# Reshaping an antibody against a Moraxella helix-hairpin-helix protein

The starting design is an antibody Fv with heavy (HC) and light (LC) chains. Its target is the helix-hairpin-helix DNA-binding motif class 1 domain-containing protein of Moraxella lincolnii.

Starting design: VH: EVQLQQSGPELVQPGASVKISCKTSGYSKSSWALHWVKQSHGKSLEWIGGIAAMIDITSYKQSFKDKATLTVDKSSSTAYMELNSLTSEDSAVYYCATSNFDYWGQGTLVTVSA VL: DILLTQSPAILSVSPGERVSFSCRASQSVDDNLHWFQQRINGSPRLLIEYATYLASGIPSRFSGSGSGTDFTLTINSVESEDIADYYCQQSKNSGLTFGSGTKLEIK

Target: MVVIIATINAMLTYTPLMLTSLLKSDCMQYDEQHRPMVNINRADEATLTTLEGIGSSKAQAIILYREMFGGFANVDELAKVKGIGQKTVDNNRDRLSVID

Folding the sequences together gives this model.
Amino acid sequence: MVVIIATINAMLTYTPLMLTSLLKSDCMQYDEQHRPMVNINRADEATLTTLEGIGSSKAQAIILYREMFGGFANVDELAKVKGIGQKTVDNNRDRLSVID
Amino acid sequence: EVQLQQSGPELVQPGASVKISCKTSGYSKSSWALHWVKQSHGKSLEWIGGIAAMIDITSYKQSFKDKATLTVDKSSSTAYMELNSLTSEDSAVYYCATSNFDYWGQGTLVTVSA
Amino acid sequence: DILLTQSPAILSVSPGERVSFSCRASQSVDDNLHWFQQRINGSPRLLIEYATYLASGIPSRFSGSGSGTDFTLTINSVESEDIADYYCQQSKNSGLTFGSGTKLEIK
Repeated sequence: MVVIIATINAMLTYTPLMLTSLLKSDCMQYDEQHRPMVNINRADEATLTTLEGIGSSKAQAIILYREMFGGFANVDELAKVKGIGQKTVDNNRDRLSVID
Repeated sequence: EVQLQQSGPELVQPGASVKISCKTSGYSKSSWALHWVKQSHGKSLEWIGGIAAMIDITSYKQSFKDKATLTVDKSSSTAYMELNSLTSEDSAVYYCATSNFDYWGQGTLVTVSA
Repeated sequence: DILLTQSPAILSVSPGERVSFSCRASQSVDDNLHWFQQRINGSPRLLIEYATYLASGIPSRFSGSGSGTDFTLTINSVESEDIADYYCQQSKNSGLTFGSGTKLEIK
């Protein structure tokens, strides 16, 4: 109950859409597994760094790759970027996309 | 301001090789990434390939894979394209350009004498 | 390879007229289409990126529209310095390609 009240108070300065999302938690707590998909062909650096094992340097490399060679055809092509291995792709697979 | 300065025109014999330089200045770490583009007289632009040394990737259009070799010398901020086994069909202006194509070199005319 | 077809090959207009350049892709490139200007004896110059975004330093008389396979570059009121060849270019995926070009002439 306190968490819900504190969340509502913090969200009163936000858009109604964000507030509605938090108020949908009647039997739901904040679910850290419910994280938005990341389109590696469109996401900015800030969004890319939300991926596990992806810092600013690797995010900039992802952006450079797609600028130089066109978009990624599938999520596994992310491993073509230096410093990003298949383990990193697999660890993030639930969140990765190449389309919206 | 980013500037890309290419080497001067080349007049070469068929079968020879030529190495064109593209010296870059006034740019960030991403300036180690360049495209190369061919333009034959009276024809459209044709992407040859690109090199992104920061991420250790070089990629070529299939038709240029055995024709062109792209390299970078980081110490001199200079990119190179070598064209081998030249024929009259290789006579063209060759451009280097930044990764998002917002800056281009002045072009290098290569003429392969018949 | 994704083929980009530009039409017409030549546009001839009077100063101050509105002109539109067409680029058609052989398959969808979403919004990964860019426009370039090349004046005689000049290097290509980026005009529009991602179909609709005006590149830095480009006059507002230029605009782009379209998505998928059909794209348009528009000059609201043509000026004499706009005499050039215009190219579209796609960056959707492997093998960047340029269009055949459209030459703009001023009557």

Numbering is sequential along each chain and follows no antibody scheme. Binder residues are marked HC or LC, and unmarked residues are the target's. All structures are modelled, and every verdict on binding is computed from them rather than measured.

The heavy chain makes most of the initial contacts, along a target helix. HC Ala33, HC His35 and HC Ser99 surround Met68, while HC Ala52 and HC Ser59 meet Phe69. HC Ile55 lies against Ala61 and Tyr65, HC Ile57 against Tyr65 and Phe69, and HC Asp56 against Lys82. LC Lys92 shares a backbone hydrogen bond with Gly71 in the adjoining loop.

Each trial is compared with the baseline, the best design so far.

## Trial 1

Problem: Do HC Gly50→Tyr, HC Ile51→Val and LC Tyr50→Leu make a better binder?

Solution: No, the prediction is a poorer binder. HC Gly50 grazes Met68 and Phe69, HC Ile51 grazes Met68, and LC Tyr50 has no consistent partner. The variant cannot be placed reliably, so crowding by the new tyrosine is only a possibility. The baseline stays.

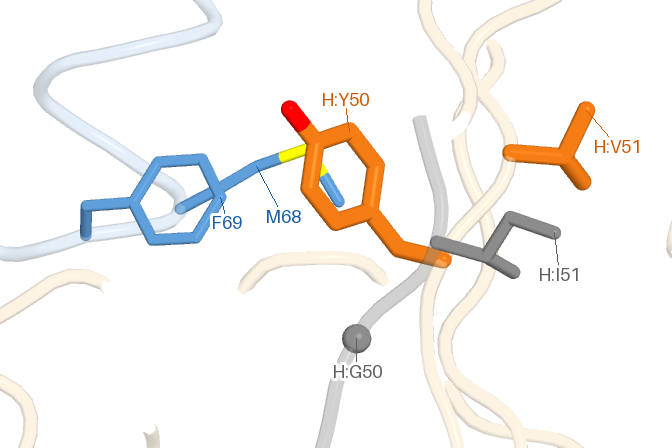
HC Gly50→Tyr and HC Ile51→Val beside Met68 and Phe69, with old side chains gray, new ones orange and target residues blue. In every panel, a dashed line is a polar contact in that particular model; some don't hold up in repeat predictions, and the text doesn't count them.

## Trial 2

Problem: With HC Ile51→Leu, HC Asp56→Gln and HC Ile57→Glu, is affinity gained or lost?

Solution: Neither is predicted, so the baseline stands. The original residues lie by Met68, Lys82 and the Tyr65/Phe69 pair, respectively. Putting a charge beside aromatic rings might seem costly, but the new pose is too uncertain to explain the tie.

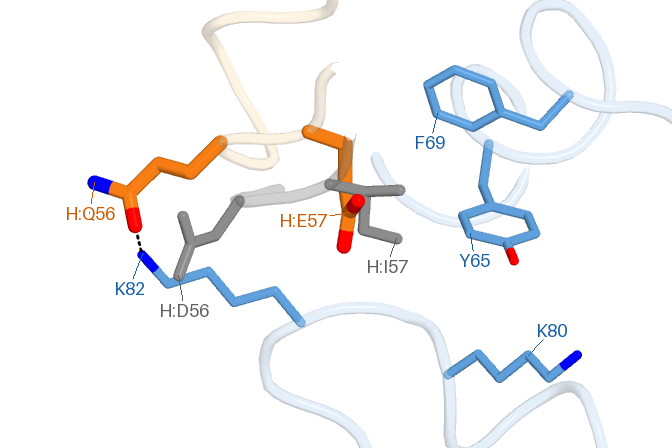
HC Ile57→Glu and HC Asp56→Gln with Tyr65, Phe69, Lys80 and Lys82.

## Trial 3

Problem: Would HC Ser59→Gly with LC Lys92→Val be an upgrade?

Solution: No, it is a predicted wash, and neither is kept. HC Gly59 only skims Phe69, where serine packs, and HC Ala52 loses its packing on that ring. LC Val92 brushes Gly70 and Gly71 without the former backbone bond. These contacts apparently matter little in this pose.

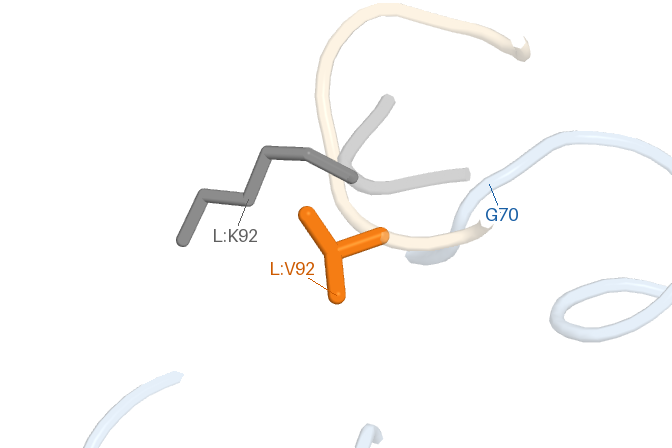
LC Lys92→Val beside Gly70.

## Trial 4

Problem: Do HC Ala33→Gly and LC Ser94→Gly hurt binding?

Solution: No, they are predicted to help, and both enter the baseline. HC Gly33 gives up close packing on Met68, but HC Met54 now reaches Gln60, Ala61 and Leu64. LC Gly94 turns a glancing contact with Phe69 into a backbone hydrogen bond. Glycine's flexibility may let the loops settle, though neither mutation is tested alone.

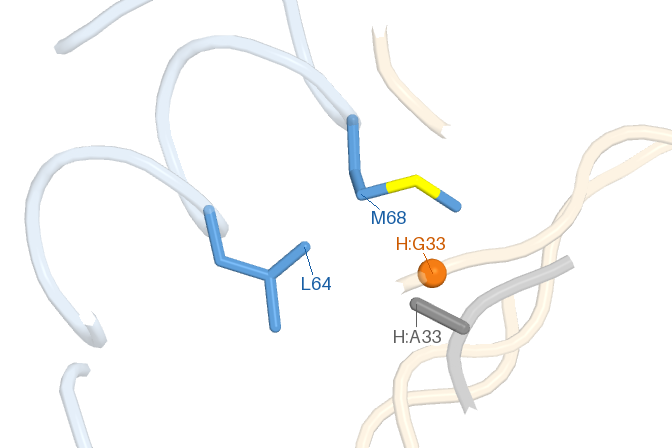
HC Ala33→Gly near Leu64 and Met68.

## Trial 5

Problem: After HC Ala52→Gly, LC Asp31→Glu and LC Gly94→Leu, does the antibody bind more or less avidly?

Solution: Far less avidly, by prediction, so all are dropped. In the baseline, HC Ala52 rests on Leu64, LC Asp31 forms a salt bridge with Arg42, and LC Gly94 bonds to the Phe69 backbone. Any of these could be disturbed, but no dependable pose shows which.

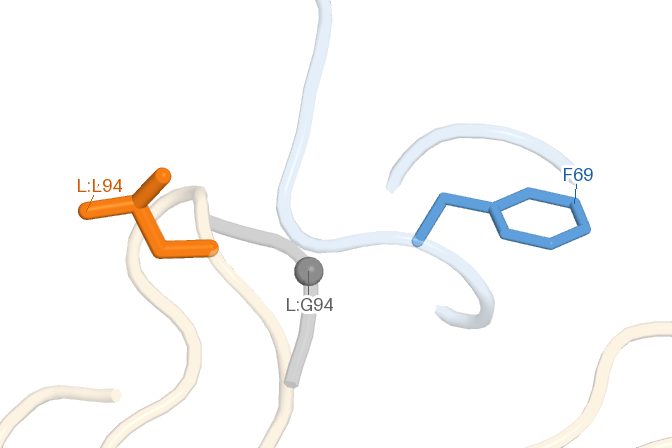
LC Gly94→Leu near Phe69, with the variant laid onto the earlier pose.

## Trial 6

Problem: Is binding enhanced by HC Ile51→Leu and HC Asp56→Tyr?

Solution: No, predicted binding is diminished, and the baseline holds. HC Ile51 only brushes Met68, whereas HC Asp56 pairs with the charge of Lys82. Tyrosine cannot form that salt bridge, but neutral glutamine is tolerated in trial 2, so bulk may matter too. The variant's placement is uncertain.

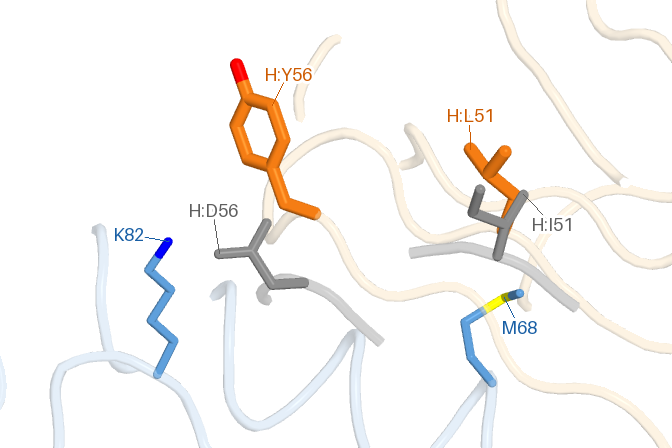
HC Asp56→Tyr and HC Ile51→Leu with Met68 and Lys82.

## Trial 7

Problem: Do HC Ala52→Ile, HC Ile57→Ala and LC Lys92→Arg make a better binder?

Solution: Yes, the prediction is a better binder, and all carry forward. HC Ile52 spans Leu64, Met68 and Phe69, where alanine packs only against Leu64. HC Ala57 keeps Tyr65 but releases Phe69. LC Arg92 trades faint contact with Gly70 and Gly71 for packing against Arg42, despite their like charges.

The pose shifts: HC Met54 loses its packing, HC Ile55 gains a backbone bond with Lys82, and LC Asp30 forms a salt bridge with Arg42. Better coverage of the hydrophobic helix face plausibly contributes.

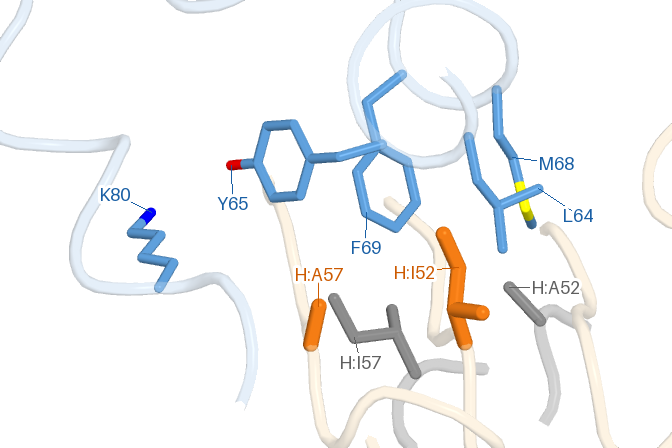
HC Ala52→Ile and HC Ile57→Ala with Leu64, Tyr65, Met68 and Phe69.

## Trial 8

Problem: With HC Ile52→Ala, HC Asp56→Glu and LC Gly94→Asn, is affinity gained or lost?

Solution: Computed affinity is about level, so the baseline remains. HC Ala52 loses Leu64 but retains Met68 and Phe69. HC Glu56 preserves the Lys82 salt bridge, and LC Asn94 preserves glycine's backbone bond, which in this pose goes to Gly70. A new hydrogen bond from LC Arg92 to the Asn41 backbone may offset the lost packing.

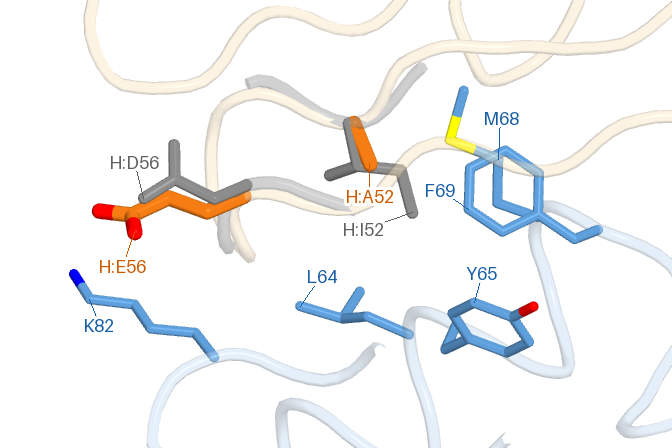
HC Ile52→Ala and HC Asp56→Glu with Leu64, Met68, Phe69 and Lys82.

## Trial 9

Problem: Would HC Ser99→Met with LC Asn32→Tyr be an upgrade?

Solution: Yes, it is a predicted upgrade and becomes the baseline. HC Met99 adds Leu64 to serine's contact with Met68, and its flexible, nonpolar chain probably suits both. LC Tyr32 just reaches Glu67, where asparagine has no stable contact. Either mutation could contribute.

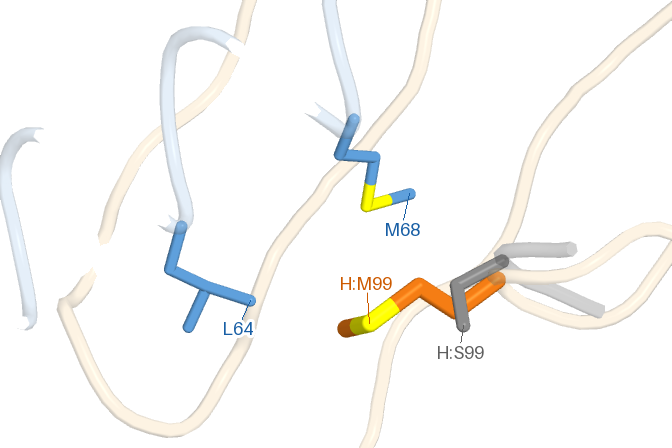
HC Ser99→Met beside Leu64 and Met68.

## Trial 10

Problem: Do LC Ser91→Arg, LC Asn93→Gln and LC Gly94→Leu hurt binding?

Solution: Yes, modelled binding suffers, and none is kept. Of serine's light contacts with Arg66, Glu67 and Gly70, LC Arg91 retains only the last. LC Gln93 advances from brushing Gly70 to a backbone bond, but LC Leu94 and LC Gly95 lose theirs. The altered loop seems to fit less well.

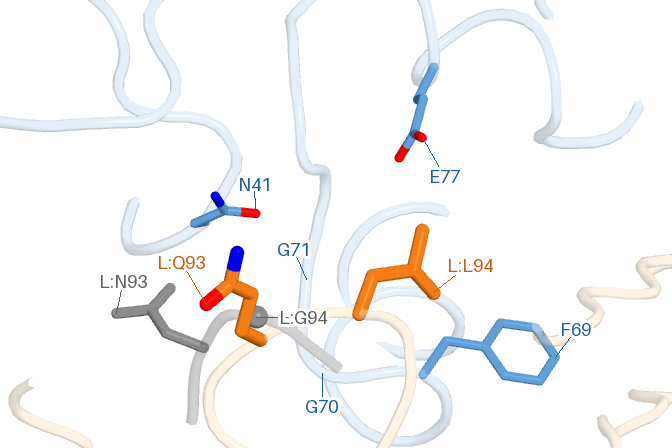
LC Asn93→Gln and LC Gly94→Leu with Phe69, Gly70 and Gly71.

## Trial 11

Problem: After HC Gly33→Tyr, HC Met99→Val and LC Gly94→Ile, does the antibody bind more or less avidly?

Solution: Much less avidly, the computation suggests, leaving the baseline unchanged. HC Tyr33 presses on Leu64 and Met68, where glycine only grazes Met68, while the shorter HC Val99 loses Leu64. LC Ile94 meets Phe72 and LC Leu96 meets Phe69, but the Gly70 bonds from LC positions 94 and 95 vanish. The added packing apparently cannot repay the losses.

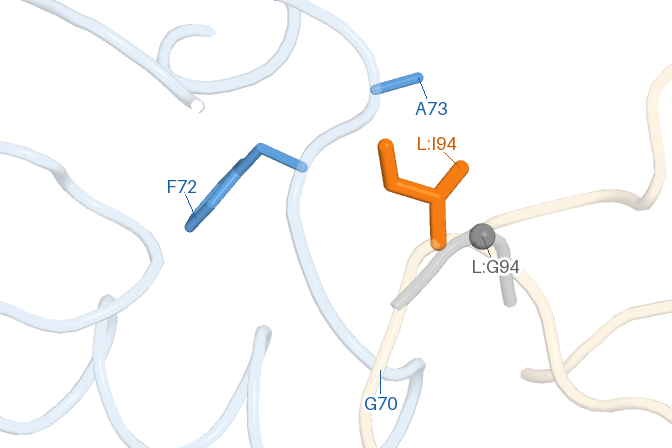
LC Gly94→Ile near Gly70, Phe72 and Ala73.

## Trial 12

Problem: Is binding enhanced by HC Met54→Phe, HC Ser59→Tyr and LC Leu96→Thr?

Solution: No, it is predicted to weaken, so these are set aside. HC Phe54 firms up a light contact with Leu64. HC Tyr59 keeps Phe69, adding Tyr65 and a hydrogen bond to the Lys82 backbone. LC Thr96 loses leucine's faint contacts.

The pose moves, giving HC His35 and LC Ser91 bonds to the target backbone. However, HC Ile55 loses its Lys82 bond, HC Asp56 its Lys82 packing and HC Ala57 its Tyr65 packing, which may outweigh the gains.

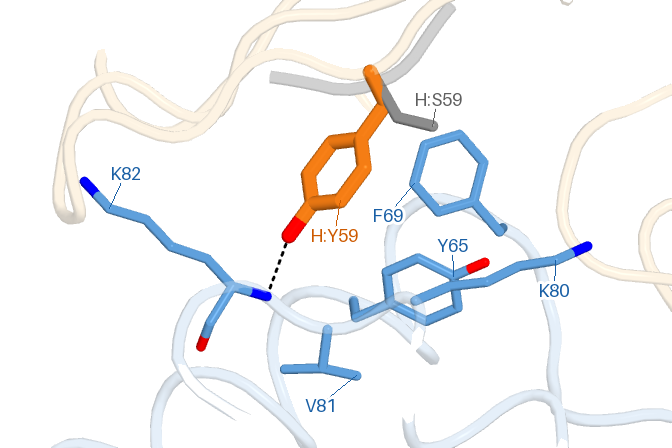
HC Ser59→Tyr with Tyr65, Phe69 and Lys82, the old binder laid onto the new pose.

## Trial 13

Problem: Do HC Ile51→Val, HC Met99→Leu and LC Ser91→Thr make a better binder?

Solution: Yes, predicted binding improves, and all join the baseline. Their own contacts do not explain why: HC Val51 now grazes only Phe69, HC Leu99 keeps Met68 but loses Leu64, and LC Thr91 matches serine's contacts. The benefit may be indirect, since HC Ser59 gains packing and a hydrogen bond with Tyr65. Meanwhile, HC His35 moves from Met68 to Phe69, and HC Asp56 loses its salt bridge.

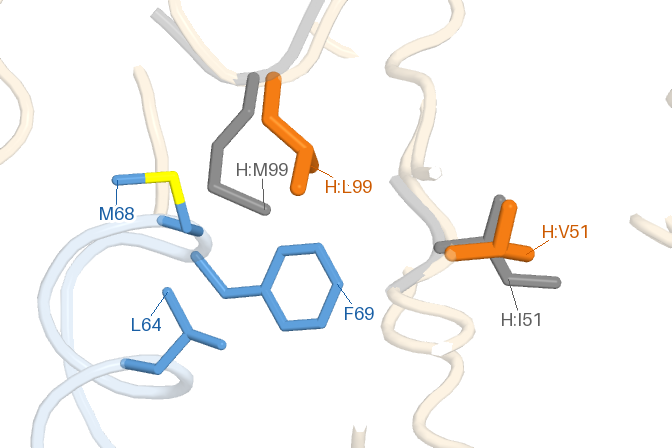
HC Met99→Leu and HC Ile51→Val with Leu64, Met68 and Phe69.

## Trial 14

Problem: With HC Gly50→Ala, LC Tyr32→Phe and LC Gly94→Pro, is affinity gained or lost?

Solution: A large loss is predicted, and the baseline stays. No trustworthy pose emerges, but chemistry suggests causes. HC Ala50 adds bulk near Phe69, LC Phe32 lacks the hydroxyl for tyrosine's hydrogen bond with Glu67, and LC Pro94 stiffens the backbone that bonds to Gly70.

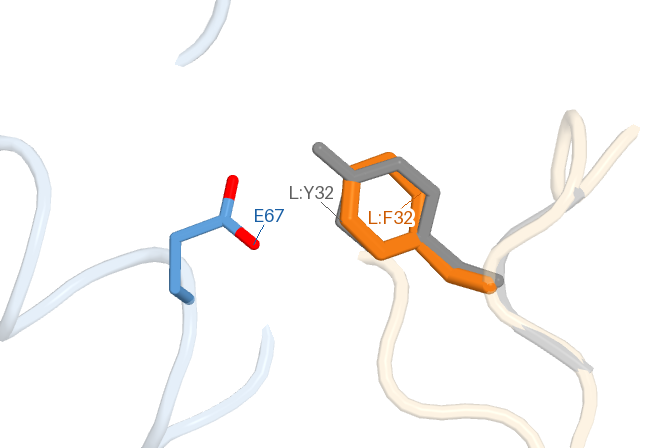
LC Tyr32→Phe near Glu67, with the variant laid onto the earlier pose.

## Trial 15

Problem: Would HC His35→Asp, HC Gly50→Leu and HC Ala57→Met be an upgrade?

Solution: No, they are a steep predicted downgrade and are discarded. In the baseline, HC His35 lies against Phe69, HC Gly50 skims it, and HC Ala57 meets Tyr65. New charge and bulk may disrupt the fit around these rings, although the variant's position is unresolved.

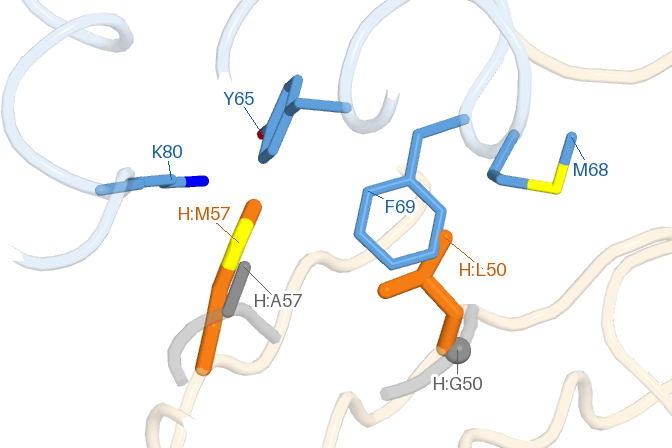
HC Ala57→Met and HC Gly50→Leu with Tyr65, Met68 and Phe69, the variant laid onto the earlier pose.

## Trial 16

Problem: Do HC Asn100→Met and LC Thr91→Leu hurt binding?

Solution: Yes, they are expected to hurt, so neither stays. HC Met100 gains a Met68 contact that asparagine lacks, while LC Leu91 brushes Arg66, Glu67 and Gly70 just as threonine does. These contacts leave the decline unexplained.

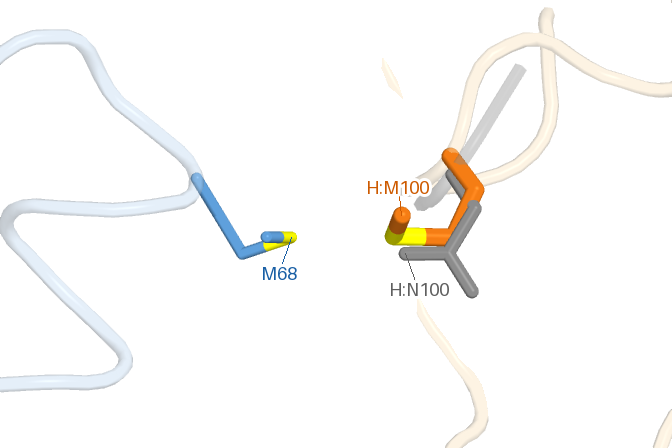
HC Asn100→Met beside Met68.

## Trial 17

Problem: After HC Ile55→Leu, HC Ser59→Ile and HC Leu99→Gly, does the antibody bind more or less avidly?

Solution: Far less avidly, as modelled, and the baseline holds. HC Ile55 covers Ala61, Leu64 and Tyr65 and bonds to Lys82, HC Ser59 hydrogen-bonds to Tyr65, and HC Leu99 rests on Met68. Changing the branching, removing the hydroxyl and deleting a side chain could weaken each site in turn, but there is no reliable pose to check.

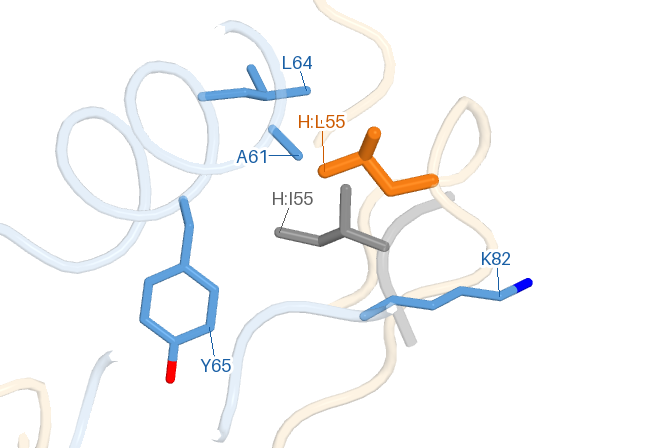
HC Ile55→Leu with Ala61, Leu64, Tyr65 and Lys82.

## Trial 18

Problem: Is binding enhanced by LC Tyr32→His, LC Tyr50→Phe and LC Arg92→Lys?

Solution: No, predicted binding is essentially unaltered, and the baseline is retained. LC His32 keeps the hydrogen bond and packing with Glu67, while LC Phe50 loses only a faint touch there. LC Lys92 stays near Arg42 without arginine's packing. Conserving the Glu67 bond may help explain the tie.

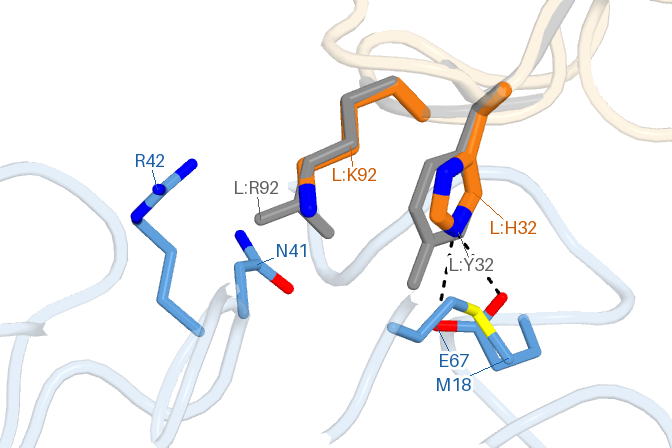
LC Arg92→Lys and LC Tyr32→His with Arg42 and Glu67, the old binder laid onto the new pose.

## The final design

The overall best is the design from trial 13. It is predicted to bind far better than the start, with moderate confidence in its modelled interface. It carries HC Ala33→Gly, HC Ile51→Val, HC Ala52→Ile, HC Ile57→Ala and HC Ser99→Leu, together with LC Asn32→Tyr, LC Ser91→Thr, LC Lys92→Arg and LC Ser94→Gly.

Final sequence: VH: EVQLQQSGPELVQPGASVKISCKTSGYSKSSWGLHWVKQSHGKSLEWIGGVIAMIDATSYKQSFKDKATLTVDKSSSTAYMELNSLTSEDSAVYYCATLNFDYWGQGTLVTVSA VL: DILLTQSPAILSVSPGERVSFSCRASQSVDDYLHWFQQRINGSPRLLIEYATYLASGIPSRFSGSGSGTDFTLTINSVESEDIADYYCQQTRNGGLTFGSGTKLEIK

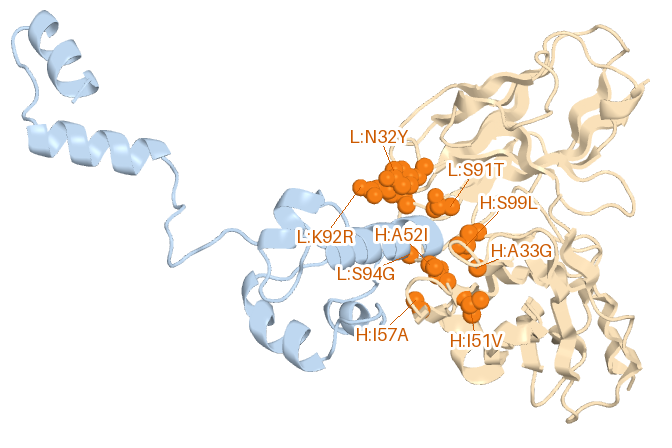
The final complex, with the target pale blue, the binder pale orange and side chains that differ from the start as orange spheres.

## What this target wants

Every trial combines mutations, so preferences at single positions are inferences.

The predictions favor nonpolar cover for the helix face bearing Leu64, Tyr65, Met68 and Phe69. HC Ile52, HC Ile55 and leucine or methionine at HC position 99 supply it, while HC His35, HC Trp47 and LC Leu96 gather around Phe69. Small residues suit the area beside Tyr65, namely HC Ala57 and the hydrogen-bonding HC Ser59.

At the edges, the predictions favor backbone bonds from LC Gly94 and LC Gly95 to Gly70, and a hydrogen-bonding ring, tyrosine or histidine, at LC position 32 facing Glu67. Aspartate or glutamate fits HC position 56 beside Lys82, although the salt bridge seems dispensable.

The predictions argue against enlarging HC Gly50 and against leucine, isoleucine or proline at LC position 94, where asparagine appears tolerated. They also disfavor extra bulk that gains packing at the expense of the backbone bonds to Gly70 or Lys82.